A protein surface that mixes greasy side chains with exposed backbone poses a double problem: a binder has to cover the first while offering hydrogen bonds to the second. The target here, a bacterial DUF4160 domain-containing protein, has such a site, where a largely hydrophobic helix sits among loops rich in polar and charged residues.

The target sequence: MPKLFEYLGIIIMFYSNEHEPIHVHGKFQGMESKAELIIIDGKLVDILIKEVRGKRPLEPAKQKDFKEFVAAFSDQIIQRWIDYFVYHKSITCIHIEGRVKR

The starting antibody Fv: VH: QVQLVQSGAEVKKPGSSVKVSCKASGYTFTESLISWVRQAPGQGLEYLGYILPIYLITNYNEKFKGRVTITADKSTSTAYMELSSLRSEDTAVYYCARHPARTPNSKPDEVWGQGTMVTVSS VL: DVVMTQSPLSLPVTLGQPASISCRSSQSVLDEKGPSMLNWFQQRPGQSPRRLIYKASNRDSGVPDRFSGSGSGTDFTLKISRVEAEDVGVYYCMQIQHMPHTFGQGTKLEIK

Residues are numbered sequentially along each chain. All structures and outcomes here are computational predictions, and none was measured in a lab.

At the start, the heavy chain covers the target helix around W81, I82 and V86, while the light chain follows the target loop from H88 to T92. Each variant is compared with its parent, the best design so far, and a mutation is carried forward only if it improves on that parent.

Heavy-chain P100F replaces a CDR-H3 proline that grazes target F85 and V86. Predicted affinity is lower. Nearby loop residues gain contacts, but the phenylalanine finds no steady partner, so it may add bulk without adding grip.

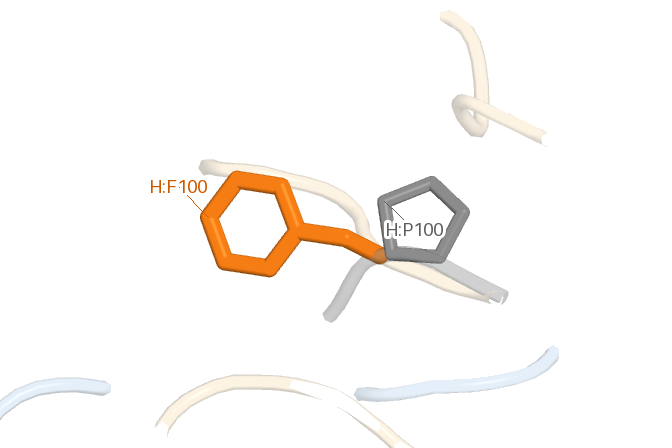
Heavy-chain P100F, with the old side chain gray and the new one orange; target residues, blue in other close-ups, are too distant to appear. In every panel, a dashed line is a polar contact in that particular model; the text follows the consensus of the predictions, so the two can differ.

Heavy-chain Y55L changes a CDR-H2 tyrosine that rests against target I22 and I39 and hydrogen-bonds to the backbones of I22 and G42. The mutation is predicted to diminish binding. No reliable pose emerges, though leucine clearly lacks both the ring and the hydroxyl.

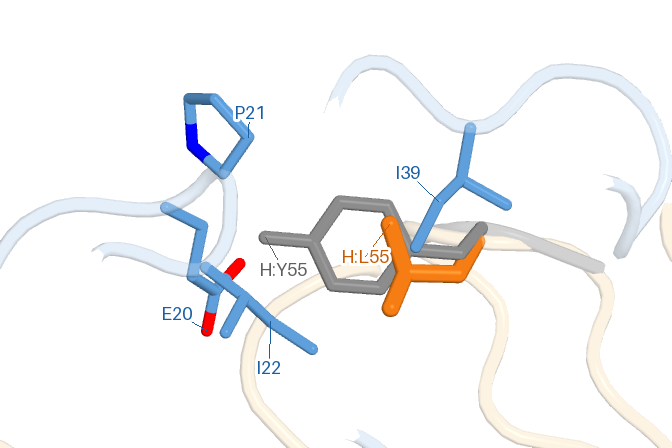
Heavy-chain Y55L beside target E20, P21, I22 and I39.

Heavy-chain Y50V removes another CDR-H2 tyrosine, which lies against target I82 and hydrogen-bonds to Q79. This variant is predicted to bind more weakly. Its placement is too uncertain to read contacts from, but valine may be too short to fill the space.

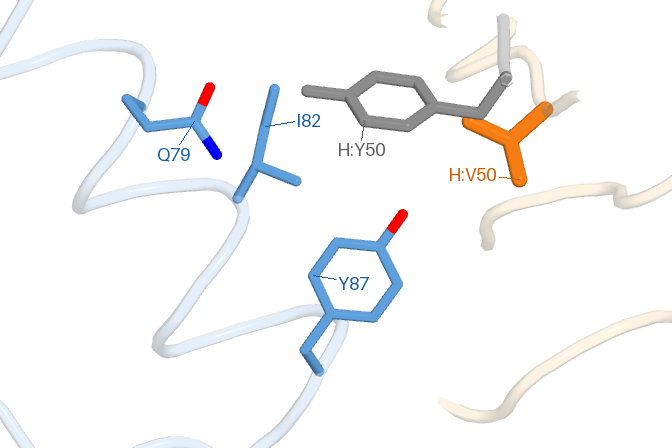
Heavy-chain Y50V with target Q79, I82 and Y87.

Heavy-chain Y50F takes only the hydroxyl from that tyrosine. Predicted affinity is about the same. The bond to target Q79 goes, while the ring touches I82 and Y87. Set beside the valine result, this suggests that the ring matters more than the hydrogen bond.

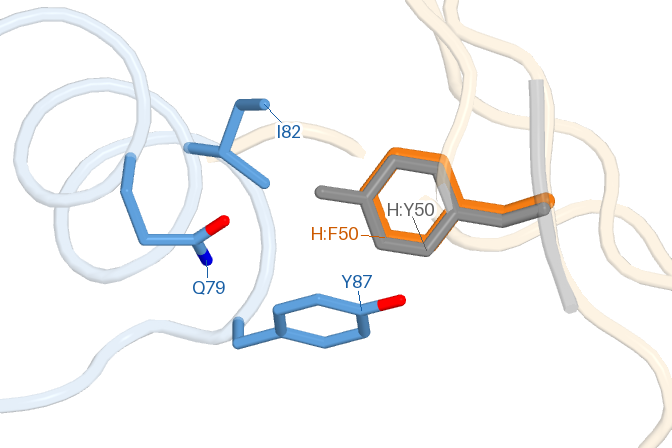
Heavy-chain Y50F with target Q79, I82 and Y87.

Light-chain M37Y swaps a CDR-L1 methionine that leans on target K89. The change is computed to be unfavorable. Without a dependable pose, contacts cannot explain why, although a rigid ring may fit less easily than flexible methionine.

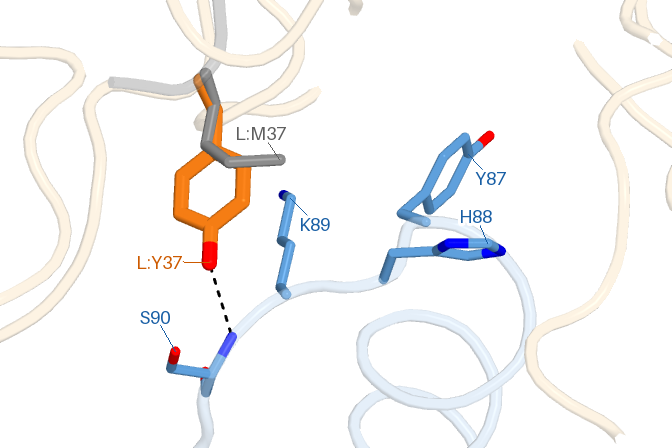
Light-chain M37Y near target Y87, H88, K89 and S90.

Heavy-chain E31K reverses the charge of a CDR-H1 residue with no stable target contact. It is predicted to boost binding, and this variant becomes the parent. The lysine hydrogen-bonds to the backbone of target E18, and light-chain I96 gains contact with target Y87. A positive charge probably suits this target loop, which carries the acidic E18 and E20.

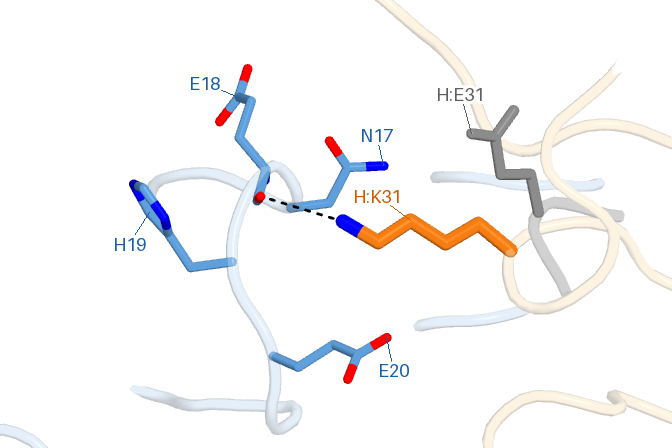
Heavy-chain E31K beside target N17, E18, H19 and E20.

Light-chain E32S shortens a CDR-L1 glutamate that touches target T92 and hydrogen-bonds to its side chain and backbone. Predicted binding holds steady. Serine keeps a hydrogen bond to T92, which may be all this position needs.

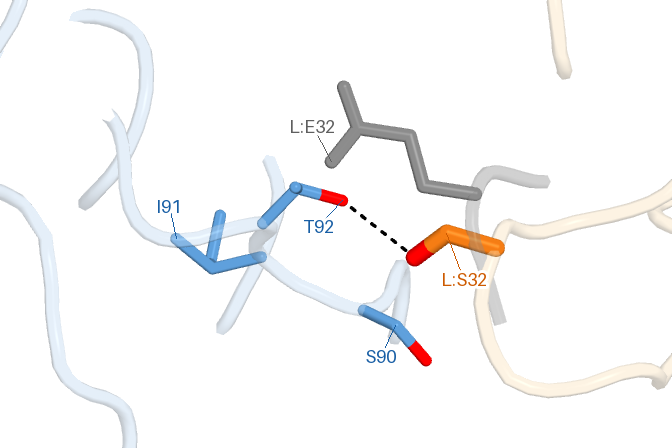
Light-chain E32S with target S90, I91 and T92.

Light-chain P35E replaces a CDR-L1 proline that makes no lasting contact. Predicted affinity is higher, so the mutation joins heavy-chain E31K in the parent. The glutamate only brushes target S90, but light-chain E32 gains a salt bridge to target R80, while some packing against target I78 and H88 is lost. The benefit may be indirect, with the loop settling differently once freed of proline.

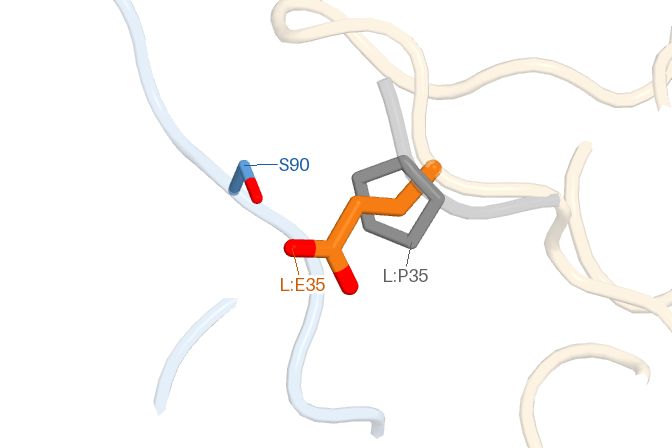
Light-chain P35E near target S90.

Heavy-chain P104L alters a CDR-H3 proline that has no steady contact in this parent. The computed effect is neutral. Leucine finds no partner either, so its hydrophobic surface apparently goes unused.

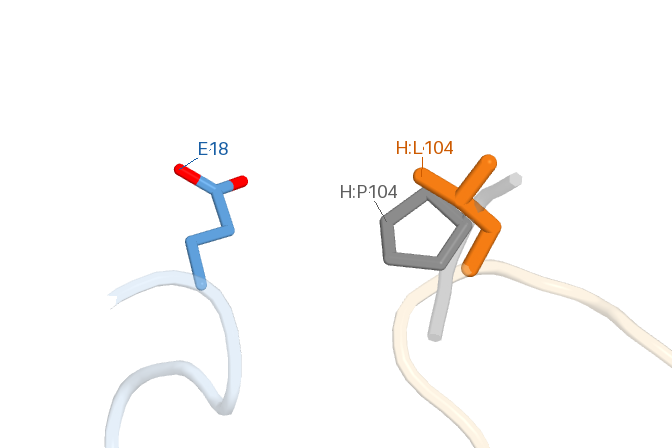
Heavy-chain P104L near target E18.

Light-chain M37Y is now made in the current parent, where the methionine still lies against target K89. Predicted affinity is much lower. The tyrosine keeps that contact and bonds to the backbone of target S90, but light-chain D31 loses its whole hold on S90. The new hydrogen bond seems to come at the expense of a more valuable arrangement.

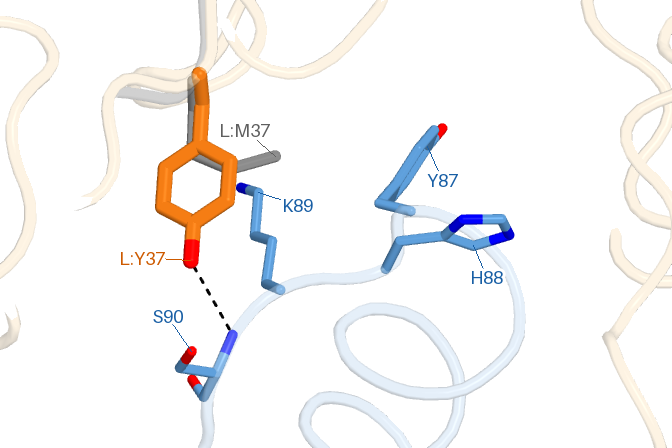
Light-chain M37Y with target Y87, H88, K89 and S90.

Light-chain K33L changes a CDR-L1 lysine resting on target S90. The variant is predicted to bind about as well as its parent. Leucine touches both S90 and T92, suggesting that the charge is dispensable and the added packing worth little.

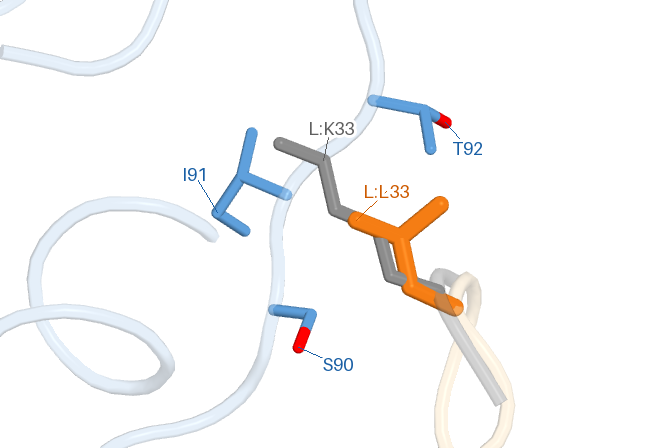
Light-chain K33L beside target S90, I91 and T92.

Heavy-chain P100W returns to the proline that skims target F85 and V86. Predicted affinity is essentially unchanged. Unlike the earlier phenylalanine, tryptophan settles against target W81 and V86. However, heavy-chain R102 lets go of target F85 and H88, and the backbone bond to F85 passes to heavy-chain A101. Gains and losses plausibly cancel.

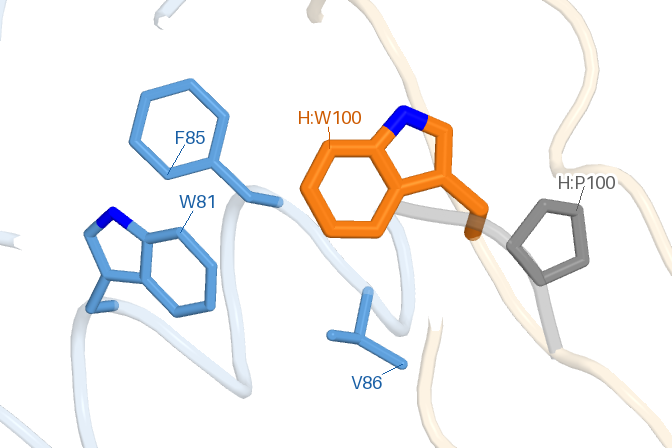
Heavy-chain P100W with target W81, F85 and V86.

Heavy-chain Y55N puts a small amide in place of the tyrosine that meets target I22, I39 and G42. The variant is predicted to bind far more weakly. Asparagine retains the I39 contact and the backbone bond to G42, but loses both packing and hydrogen bonding to I22. Since leucine also falls short, the site probably needs tyrosine's reach, through its ring, its hydroxyl or both.

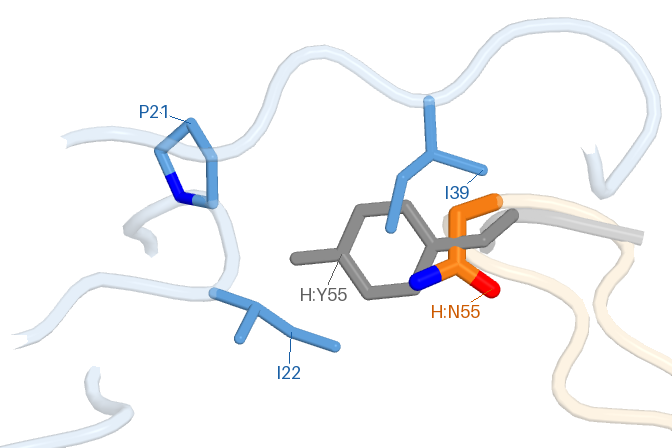
Heavy-chain Y55N beside target P21, I22 and I39.

Light-chain E32W replaces the glutamate that now pairs with target R80 as well as bonding to T92. This is computed to be unfavorable. Tryptophan lies across target S90, I91 and T92 but makes none of those polar interactions, and packing appears to be a poor substitute.

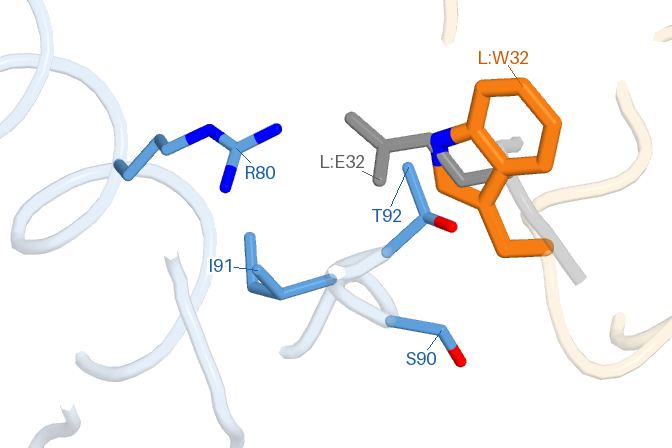
Light-chain E32W with target R80, S90, I91 and T92.

Light-chain D31N neutralizes the CDR-L1 aspartate that hydrogen-bonds to the backbone and side chain of target S90. It is predicted to diminish binding sharply. Asparagine only grazes target K89 and S90, and light-chain Q97 loses its bond to K89, although light-chain E35 picks up bonds to S90. The likely reason is that both aspartate oxygens accept hydrogen bonds, whereas asparagine trades one for a donor.

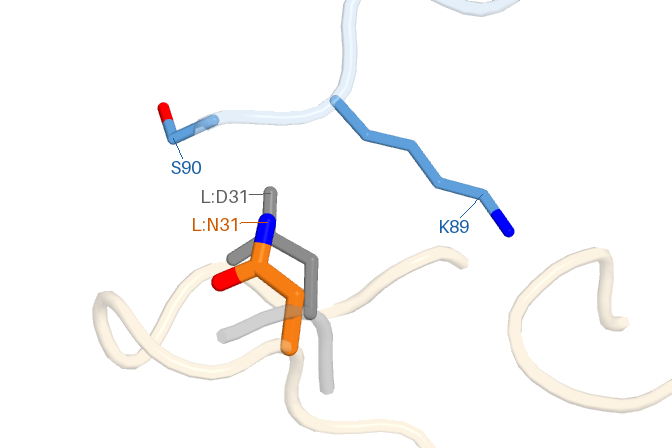
Light-chain D31N beside target K89 and S90.

Light-chain E32T again changes the glutamate that engages target R80 and T92. Predicted affinity stays level. Threonine gives up the salt bridge but, like serine and unlike tryptophan, keeps a hydrogen bond to T92. That bond therefore looks more important than the charge.

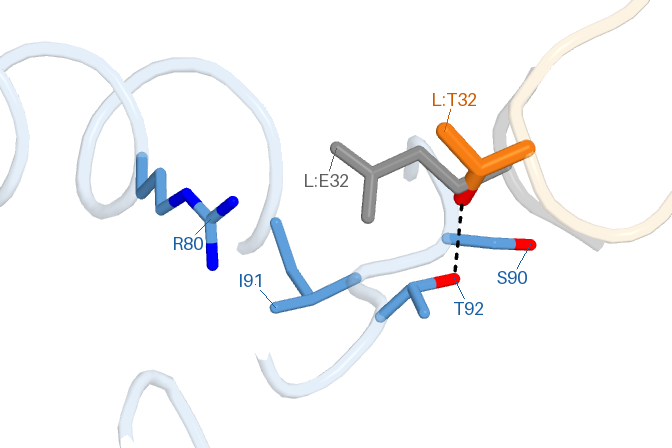
Light-chain E32T with target R80, S90, I91 and T92.

Heavy-chain A101I enlarges a CDR-H3 alanine that sits against target F85. This variant is predicted to bind more tightly and becomes the parent. Isoleucine contacts target W81 instead, and heavy-chain L33 regains contact with target Y87. The larger side chain probably buries more of the hydrophobic helix.

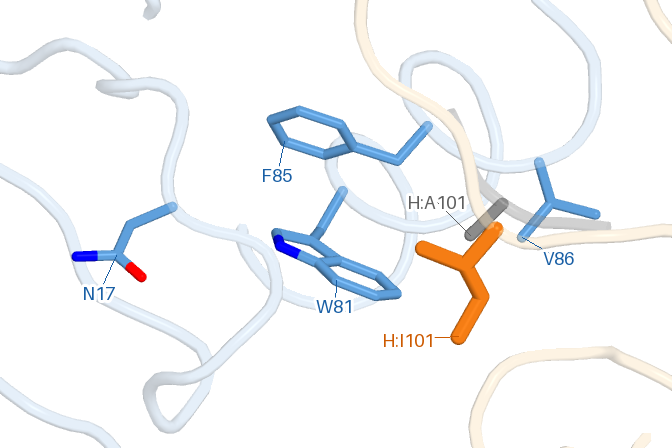
Heavy-chain A101I among target N17, W81, F85 and V86.

Heavy-chain P104R replaces the CDR-H3 proline that now just reaches target S16. There is no appreciable change in predicted binding. Despite the nearby acidic loop, arginine forms no stable contact, so it may simply remain in solvent.

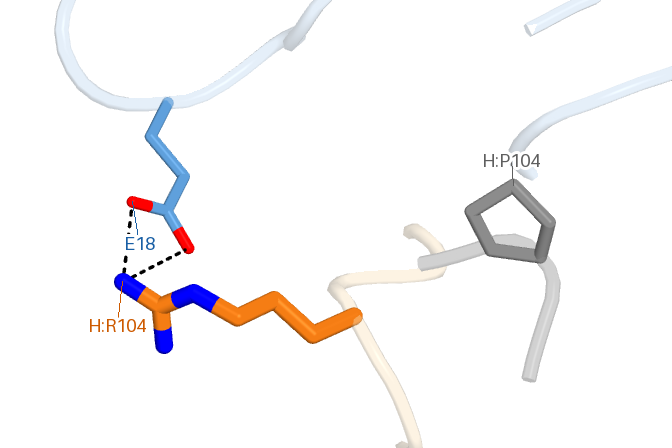
Heavy-chain P104R near target E18, with the old binder laid onto the new pose.

The best design of the series carries heavy-chain E31K and A101I with light-chain P35E. Its predicted affinity is far higher than that of the start, and its interface is modelled with confidence.

Its sequence: VH: QVQLVQSGAEVKKPGSSVKVSCKASGYTFTKSLISWVRQAPGQGLEYLGYILPIYLITNYNEKFKGRVTITADKSTSTAYMELSSLRSEDTAVYYCARHPIRTPNSKPDEVWGQGTMVTVSS VL: DVVMTQSPLSLPVTLGQPASISCRSSQSVLDEKGESMLNWFQQRPGQSPRRLIYKASNRDSGVPDRFSGSGSGTDFTLKISRVEAEDVGVYYCMQIQHMPHTFGQGTKLEIK

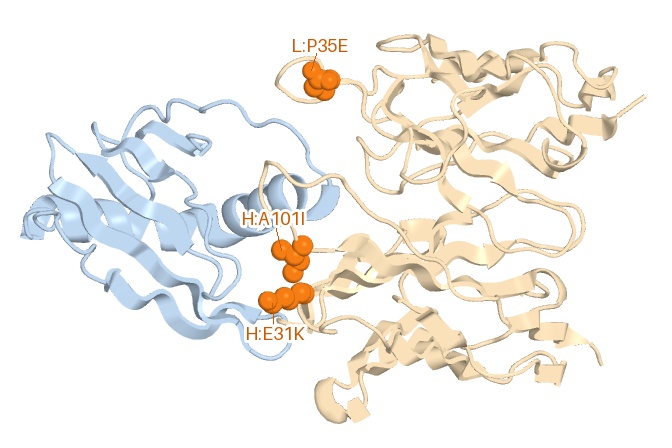
The whole final complex, with the target pale blue, the binder pale orange and side chains that differ from the start as orange spheres.

Against this target, the predictions favor hydrophobic cover for the helix: an aromatic ring at heavy-chain 50 against target I82, and isoleucine at heavy-chain 101 against target W81. Heavy-chain L33 and L52 also cover this surface, though neither is varied.

For the loops, they favor well-matched polar groups, above all tyrosine at heavy-chain 55 for target I22 and aspartate at light-chain 31 for target S90. Lysine is preferred to glutamate at heavy-chain 31, beside the acidic loop, and glutamate to proline at light-chain 35. Light-chain 32 accepts glutamate, serine or threonine, each of which bonds to target T92, while light-chain 33 and heavy-chain 104 tolerate the replacements tried.

The changes to avoid, by these predictions, are replacing the tyrosines at heavy-chain 50 or 55 with small nonaromatic residues, neutralizing light-chain D31, placing phenylalanine at heavy-chain 100, and putting bulky aromatics at light-chain 32 or 37, where new contacts can come at the cost of existing hydrogen bonds.